Fitting a minibinder to a fungal RNA polymerase subunit

How can a small helical protein cover exposed hydrophobic side chains while also satisfying the charges and backbone groups around them? That was the problem posed by our site, on a DNA-directed RNA polymerase subunit from Hypocreomycetidae. All structures and binding outcomes here were computed, and none was measured.

The target sequence: MFILTKIADLVQIAPEDFSKRSIDAIEDNINAKYSNKVIQKIGLCICLYDLQWASEGLIGHGTGLVNVNTEFRMVVFRPFKGEVMIGRIRSSTPAGINLRTDFFDDIFVPFEELPEGAEYNHSEQLWIWNLDEDRLFYDNHEMVRFQVIDEEWHDQAPAGPTQAEDSPLQTPYRIKASMAAEGLGVCLWWDGA

The starting binder, 63 residues long: NERRREISQLVMRLVRLLKSERGESNEEEIEKAIEELKRNGVSDDEIAEIVRFILEEVRREEQ

Predicted complex (target, then binder):
Amino acid sequence: MFILTKIADLVQIAPEDFSKRSIDAIEDNINAKYSNKVIQKIGLCICLYDLQWASEGLIGHGTGLVNVNTEFRMVVFRPFKGEVMIGRIRSSTPAGINLRTDFFDDIFVPFEELPEGAEYNHSEQLWIWNLDEDRLFYDNHEMVRFQVIDEEWHDQAPAGPTQAEDSPLQTPYRIKASMAAEGLGVCLWWDGA
Amino acid sequence: NERRREISQLVMRLVRLLKSERGESNEEEIEKAIEELKRNGVSDDEIAEIVRFILEEVRREEQ
């Protein structure tokens, strides 16, 4: 679920932070820049783990900002392929089911990754798993067990002049997951028996 | 969003508390941070996962 990642970055400290201890100002600026931000090919940054190294502060020409070179580690949300996790159903479409966890909202189970016998019900706007004589519902907000199968990275690209339609600004980081294998899907189906 | 910001701050507080070799005073602050995470809707299972992760990283640094 989580990893540590090392980052080297230039931190700029504004005059409003000069009253703070230097370490506190540096750490506050790191968290302001990185917390809850996706770094491409790394994951969703949660918070600072530690500051490993910092240079002396140098005042930038004409700005009045103090420039500090830093090396630090962040706690990052980045599950691994094959990892089984628990989340909640956020919404359903004919294309599949959107999930969330407490730390991350952009998890998608495509309809191909639902078990055989799953059907989308358009009038109820949810997926139903027809298992033998039972009809099992993928209700919104239900707790589900899912397996990570892939991750998707999307850079934001401007709409071209000839394509003025929605150049969708997709989320920069999306998890593709499966609920097809035995034991996956709504937790109550398996744990209540 | 504001909930996500609060959760990140609480996790960072847990990182600082769990890295500090403290006695009973840290235990109270750790329990308080955990209670605040629960109030922000973080499940017991996910709290246990982040605490386990932090403690494993702390253990690696001591070796």
């Amino acid at each position: 679920m989580f990893i540590l990642t090392k980052i080297a970055d230039l931190v700029q400290i504004a005059p409003e932070d000069f009253s703070k201890r230097s370490i506190d100002a540096i750490e506050d600026n790191i968290n302001a820049k990185y917390s809850n931000k996706v770094i491409q090919k790394i994951g969703l940054c949660i918070c600072l783990y530690d500051l490993q190294w910092a240079s002396e502060g140098l005042i930038g020409h004409g700005t009045g900002l103090v420039n500090v070179n830093t090396e630090f580690r962040m706690v990052v949300f980045r599950p691994f392929k094959g990892e089984v996790m628990i989340g909640r159903i956020r919404s359903s479409t004919p294309a599949g089911i959107n999930l969330r966890t407490d730390f991350f909202d952009d998890i998608f189970v495509p309809f191909e990754e639902l078990p055989e016998g799953a059907e989308y019900n358009h009038s109820e706007q949810l997926w139903i798993w027809n298992l033998d004589e039972d009809r099992l519902f993928y209700d919104n907000h239900e707790m589900v067990r899912f397996q990570v199968i892939d991750e998707e990275w999307h850079d934001q690209a401007p709409a071209g002049p000839t394509q003025a339609e929605d150049s969708p600004l997709q989320t920069p980081y999306r998890i593709k997951a499966s609920m097809a294998a035995e034991g996956l899907g709504v937790c109550l189906w398996w744990d209540g028996a | 969003n504001e909930r996500r910001r609060e959760i990140s701050q609480l996790v960072m507080r847990l990182v600082r508390l769990l890295k500090s070799e403290r006695g009973e005073s840290n235990e109270e602050e750790i329990e308080k941070a955990i209670e605040e995470l629960k109030r922000n809707g973080v499940s017991d299972d996910e709290i246990a996962e982040i605490v386990r992760f932090i403690l494993e990283e702390v253990r690696r640094e001591e070796q």

In the starting model, the binder's first helix ran from target F103 and D105, past I46 and C47, to Y49 and D50. A binder loop met target D102, and the third helix lay along the target's first few residues before reaching Y49 and R73. This design was our first reference, meaning the best design so far, on which each variant was built and against which it was judged.

Variant 1. S43I in the loop and E49D in the third helix were predicted to make the binder far less potent than the reference. Serine had hydrogen bonded to target D102 through both side chain and backbone. Isoleucine made no lasting contact, the shorter aspartate only grazed target M1, and the whole binder shifted. Losing the loop's polar anchor was a plausible cause, though the swaps were not separated.

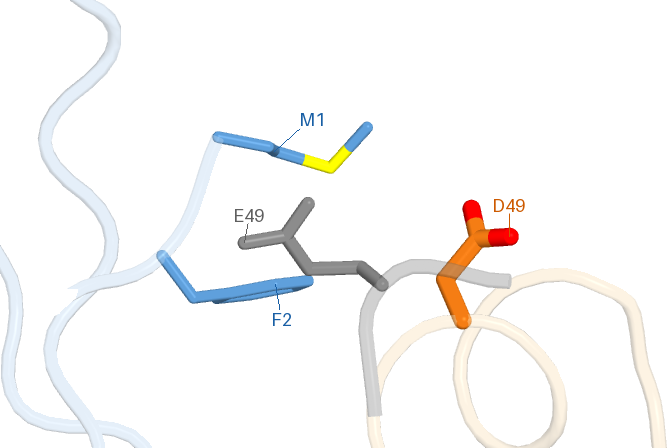
E49D beside target M1 and F2, with the old binder laid onto the new pose, the old side chain gray, the new one orange and target residues blue. Throughout, dashed lines are the polar contacts of just the one model drawn; a bond that most other predictions lack is treated as absent in the text.

Variant 2. For E49R, F53V and E61Y, all in the third helix, the computed call was weakened binding. Arginine gained a salt bridge to target E83, but valine could not reach target L4 and V75 as phenylalanine had. Tyrosine gave up glutamate's hydrogen bond to target Y49 and salt bridge to R73. The losses apparently outweighed the gains.

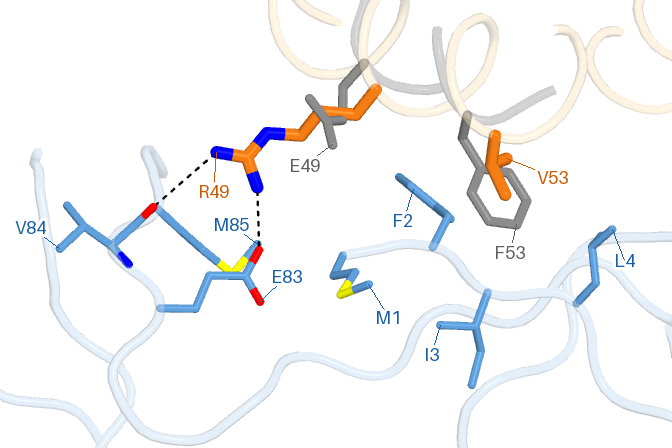
F53V and E49R near target M1, F2, I3, L4 and E83.

Variant 3. The variant with V11F and M12Y in the first helix and E57L in the third was expected to bind on par with the reference. Tyrosine added a hydrogen bond to target E27 and contact with L48, while phenylalanine lost valine's contact with target C47. Leucine lay against target L4 and Y49, as glutamate had. Binder R16 also lost its salt bridge to target E27, suggesting an even trade.

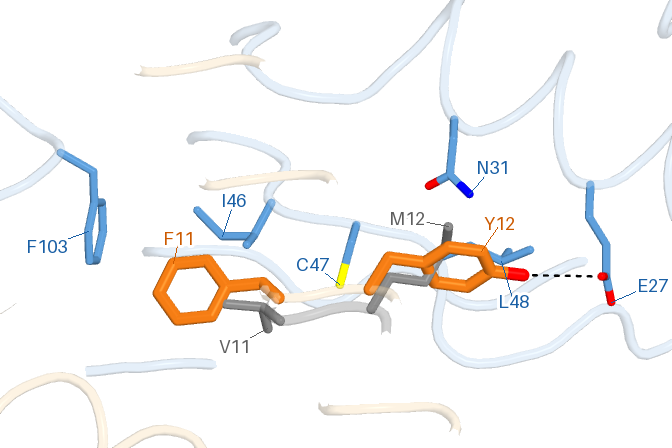
M12Y and V11F among target E27, N31, I46, C47, L48 and F103.

Variant 4. With V15K and K19P on the binder's first helix, predicted binding went sharply down. Position 15 still touched target Y49, but proline surrendered lysine's hydrogen bond to the Y49 backbone and its salt bridge to target D50. Proline also lacks the amide hydrogen that helices use, so it may have disturbed the helix end.

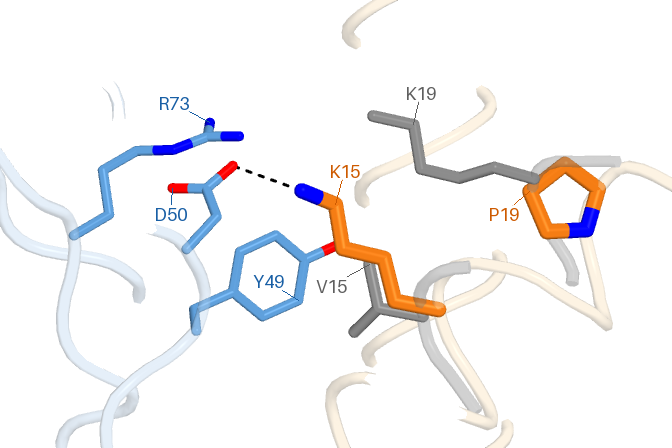
V15K and K19P near target Y49, D50 and R73, with the old binder laid onto the new pose.

Variant 5. For this binder, R16K in the first helix and E46H in the third were computed to be neutral. Lysine preserved the salt bridge to target E27. Histidine removed a negative charge beside target D102, hydrogen bonded to that residue and reached M1. Those contacts looked attractive, and they did not explain the lack of improvement.

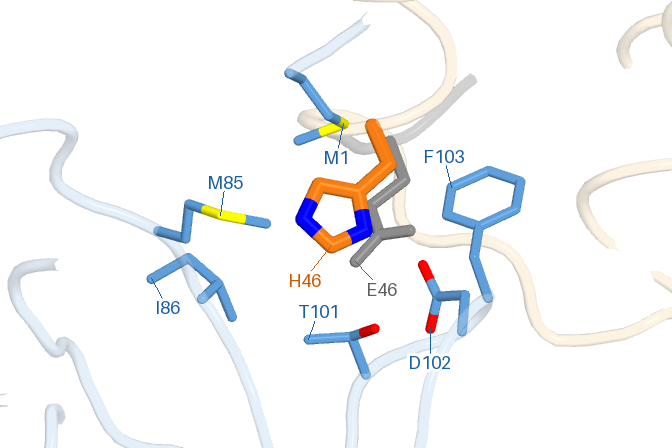
E46H near target M1, I86, D102 and F103.

Variant 6. K19Y, E49I and F53V together rendered the binder far less potent in the prediction. No reliable pose emerged, so the new contacts could not be read. The old side chains had held target Y49 and D50, M1, and the patch around F2, respectively. Disturbing all those places at once may have been too much.

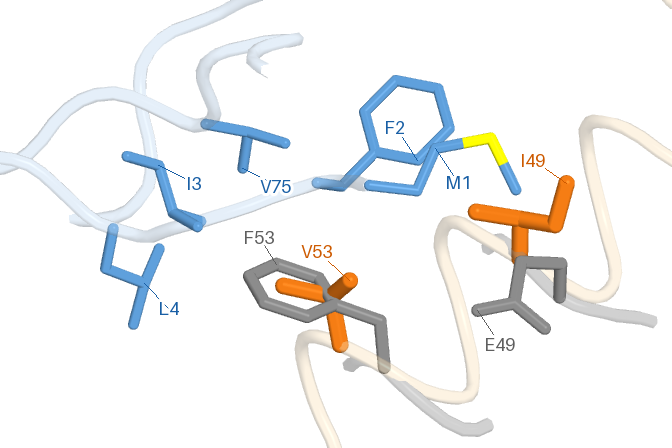
F53V and E49I with target M1, F2, I3, L4 and V75.

Variant 7. For R3K in the first helix and I50W in the third, the computed call was greatly weakened binding. Arginine had sat near the like-charged target R100, whereas lysine just brushed D102. Tryptophan kept isoleucine's contact with target F2 and added I46 and F103. The contacts did not explain the drop, although the large ring may have been hard to accommodate.

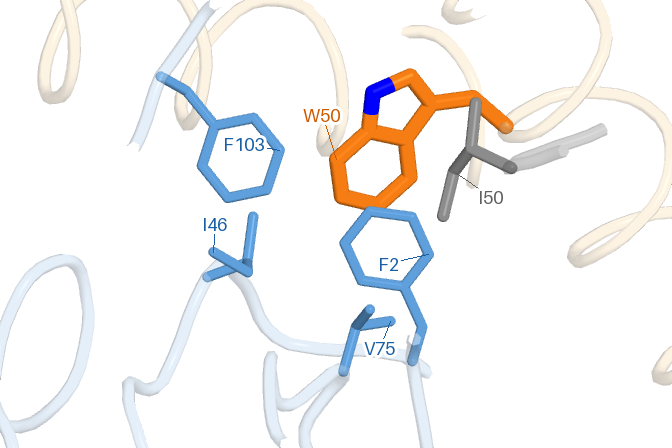
I50W among target F2, I46, V75 and F103.

Variant 8. The K19R and E46D variant was expected to bind more strongly than the reference, which until now had been the starting design. Arginine kept the salt bridge to target D50, pressed against that residue, and hydrogen bonded to Y49. Aspartate stayed against target D102 and F103 but lost glutamate's hydrogen bond to the D102 backbone, while binder R4 gained one there. Arginine's broad charged group may have suited its aromatic and acidic neighbors, but neither swap was tested alone. Both were carried forward in the new reference.

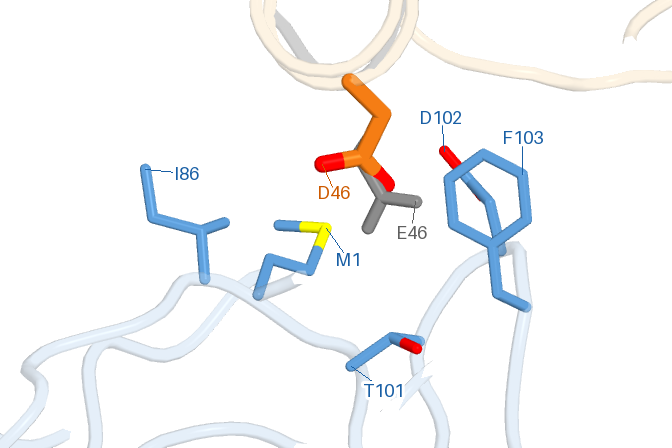
E46D near target M1, I86, T101, D102 and F103.

Variant 9. With I7N on the first helix and E49Y on the third, predicted binding went down. Isoleucine had rested on target F103, which the polar asparagine scarcely reached. Tyrosine kept contact with target M1 and F2 and added a hydrogen bond to the M1 backbone. That gain perhaps could not repay the lost hydrophobic contact, along with binder R19's lost hydrogen bond to target Y49.

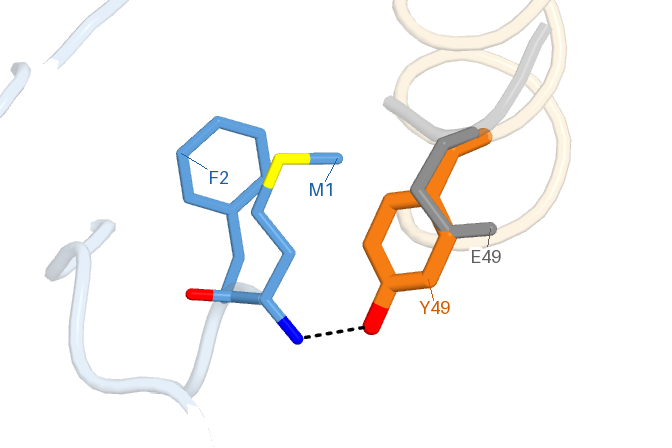
E49Y beside target M1 and F2.

Variant 10. For this binder, G41I in the loop with I50L and V58M in the third helix badly hindered predicted binding. Position 41 remained at the fringe of target D102, leucine still touched target F2, and methionine's backbone gained a hydrogen bond to target Y49. These local contacts explained little. Farther away, binder R4 and S8 lost hydrogen bonds to the backbone of target F103 and I46, suggesting that the first helix sat differently.

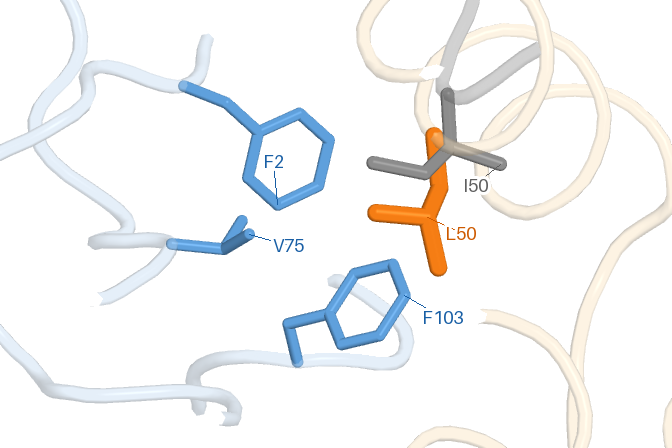
I50L among target F2, V75 and F103.

Variant 11. M12F in the first helix, with D45Y and E61D in the third, was predicted to make the binder more potent. Phenylalanine kept target C47 and traded N31 for E27 and L48. Tyrosine settled on target M1 and I86, where aspartate had hardly made contact. The shorter acid at position 61 let go of target Y49 but kept the salt bridge to R73. Added aromatic packing was a reasonable explanation, though no single swap could take the credit. This variant became the reference.

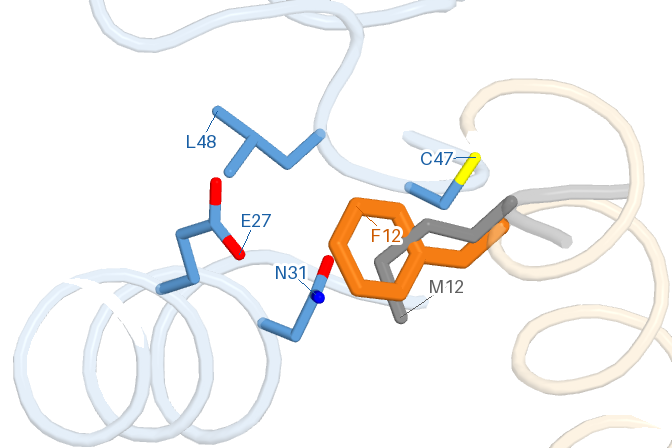
M12F near target E27, N31, C47 and L48.

Variant 12. For R4K in the first helix, V42A in the loop and V58A in the third helix, the computed call was unchanged binding. Lysine kept the salt bridge to target D105, despite losing some of arginine's hydrogen bonds to the target backbone. Alanine at 42 still touched target D102. Position 58 bonded to target Y49 through its backbone, which alanine could do too. The reference stayed.

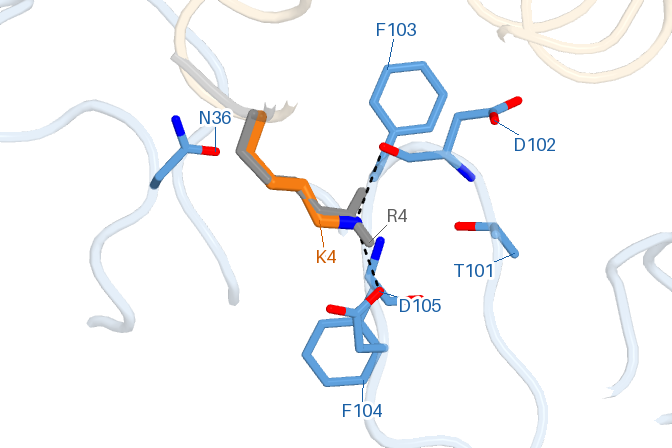
R4K beside target N36 and the loop from T101 to D105.

Variant 13. The variant with R3N and F12R, both in the first helix, was expected to bind about as well as the reference. Asparagine lost a salt bridge to target D102 but also removed a like charge near R100. Arginine at 12 kept contact with target C47 and L48, paired with E27, and hydrogen bonded to the backbone of L48 and Y49. Its long chain and charged tip seemed able to stand in for a ring, though the swaps might have offset each other.

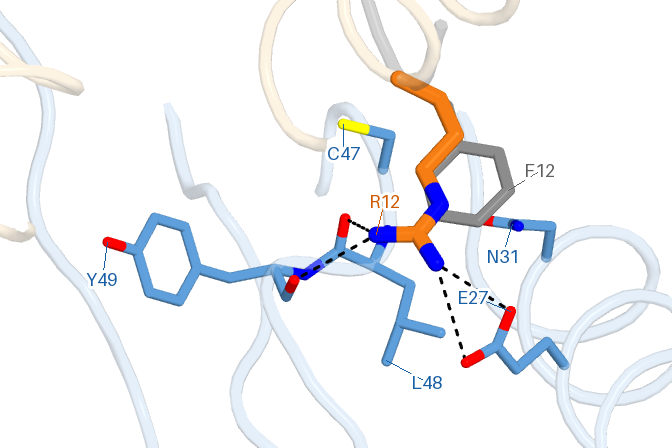
F12R among target E27, N31, C47, L48 and Y49.

Variant 14. With E36V, S43T and V58A on the binder, predicted binding was flat. Position 36, on the second helix, had no persistent target contact before or after, and position 58 again kept its backbone bond to target Y49. Threonine preserved serine's hydrogen bonds to target D102. Since threonine branches like the isoleucine tried earlier, the comparison suggested that the hydroxyl mattered.

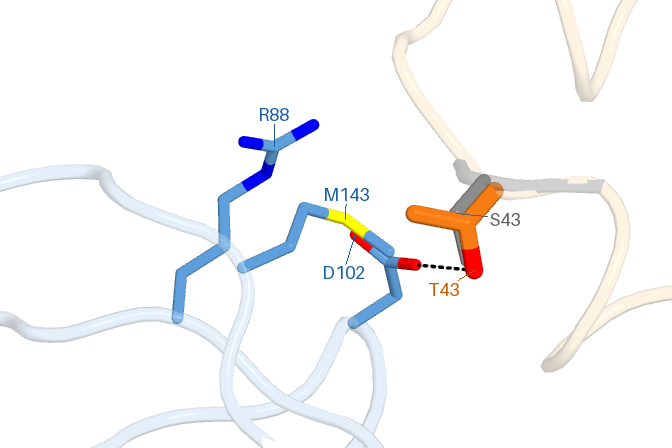
S43T near target R88, D102 and M143.

Variant 15. For this binder, R4K with S43T was modelled as neutral. Lysine lost arginine's packing against target F103 and F104 but retained the D105 salt bridge, and its backbone bonded to target N36. Threonine held target D102 and also touched M143. Each swap conserved the charge or hydroxyl of the original, which probably explained the tolerance.

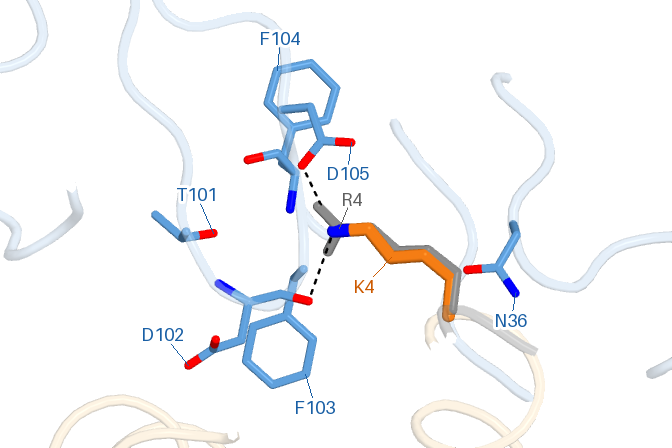
R4K with target N36, D102, F103, F104 and D105.

Variant 16. R4K, V42A and E57R were predicted to leave the binder about as potent as the reference. Lysine again paired with target D105, while alanine now only skimmed D102. Arginine at 57 lay against target L4 and Y49 just as glutamate had. With leucine also tolerated there, the carbon portion of that side chain appeared to matter more than its charge.

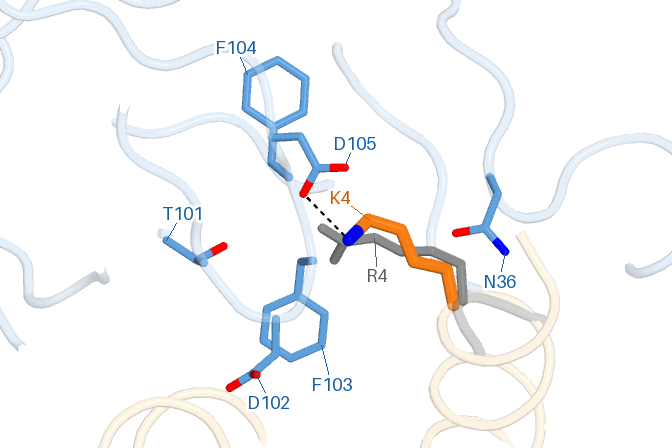
R4K near target N36 and residues T101 through D105.

The best design overall was therefore variant 11, which carried M12F, K19R, D45Y, E46D and E61D and was predicted to bind more strongly than the start.

Its sequence: NERRREISQLVFRLVRLLRSERGESNEEEIEKAIEELKRNGVSDYDIAEIVRFILEEVRRDEQ

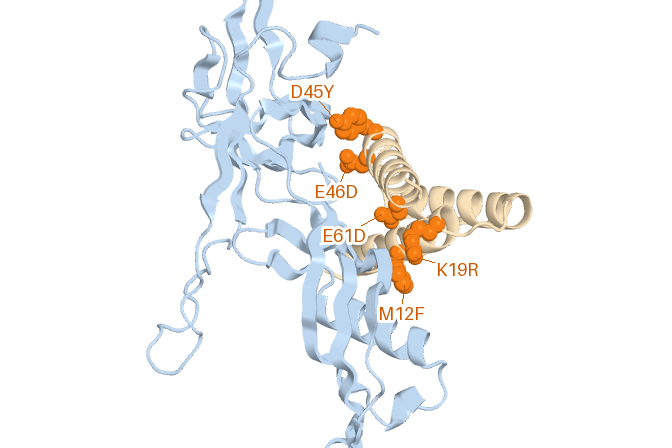
The whole final complex, with the target pale blue, the binder pale orange and the side chains that differ from the start as orange spheres.

So what did this target want? The predictions favored hydrophobic contacts framed by polar anchors, although every swap came in company and the individual roles remained inferences. On the binder's first helix, I7, V11 and V15 covered target F103, I46, C47 and Y49, while binder S8 supplied hydrogen bonds. Positive side chains at positions 4 and 19 met target D105 and D50. Position 12 accepted several long or aromatic side chains against target C47, and loop position 43 suited a small hydroxyl facing target D102.

On the third helix, the predictions favored isoleucine at 50 and phenylalanine at 53 over the patch around target F2. The best design also placed tyrosine at 45 on target M1 and I86, aspartate at 46 against D102 and F103, and an acid at 61 beside R73. Binder positions 42 and 57 were forgiving. The changes to avoid were those that accompanied weaker predicted binding: removing the positive charge at 19 or the hydroxyl at 43, making position 7 polar, shrinking F53, or replacing I50 or E49, even with a close chemical relative.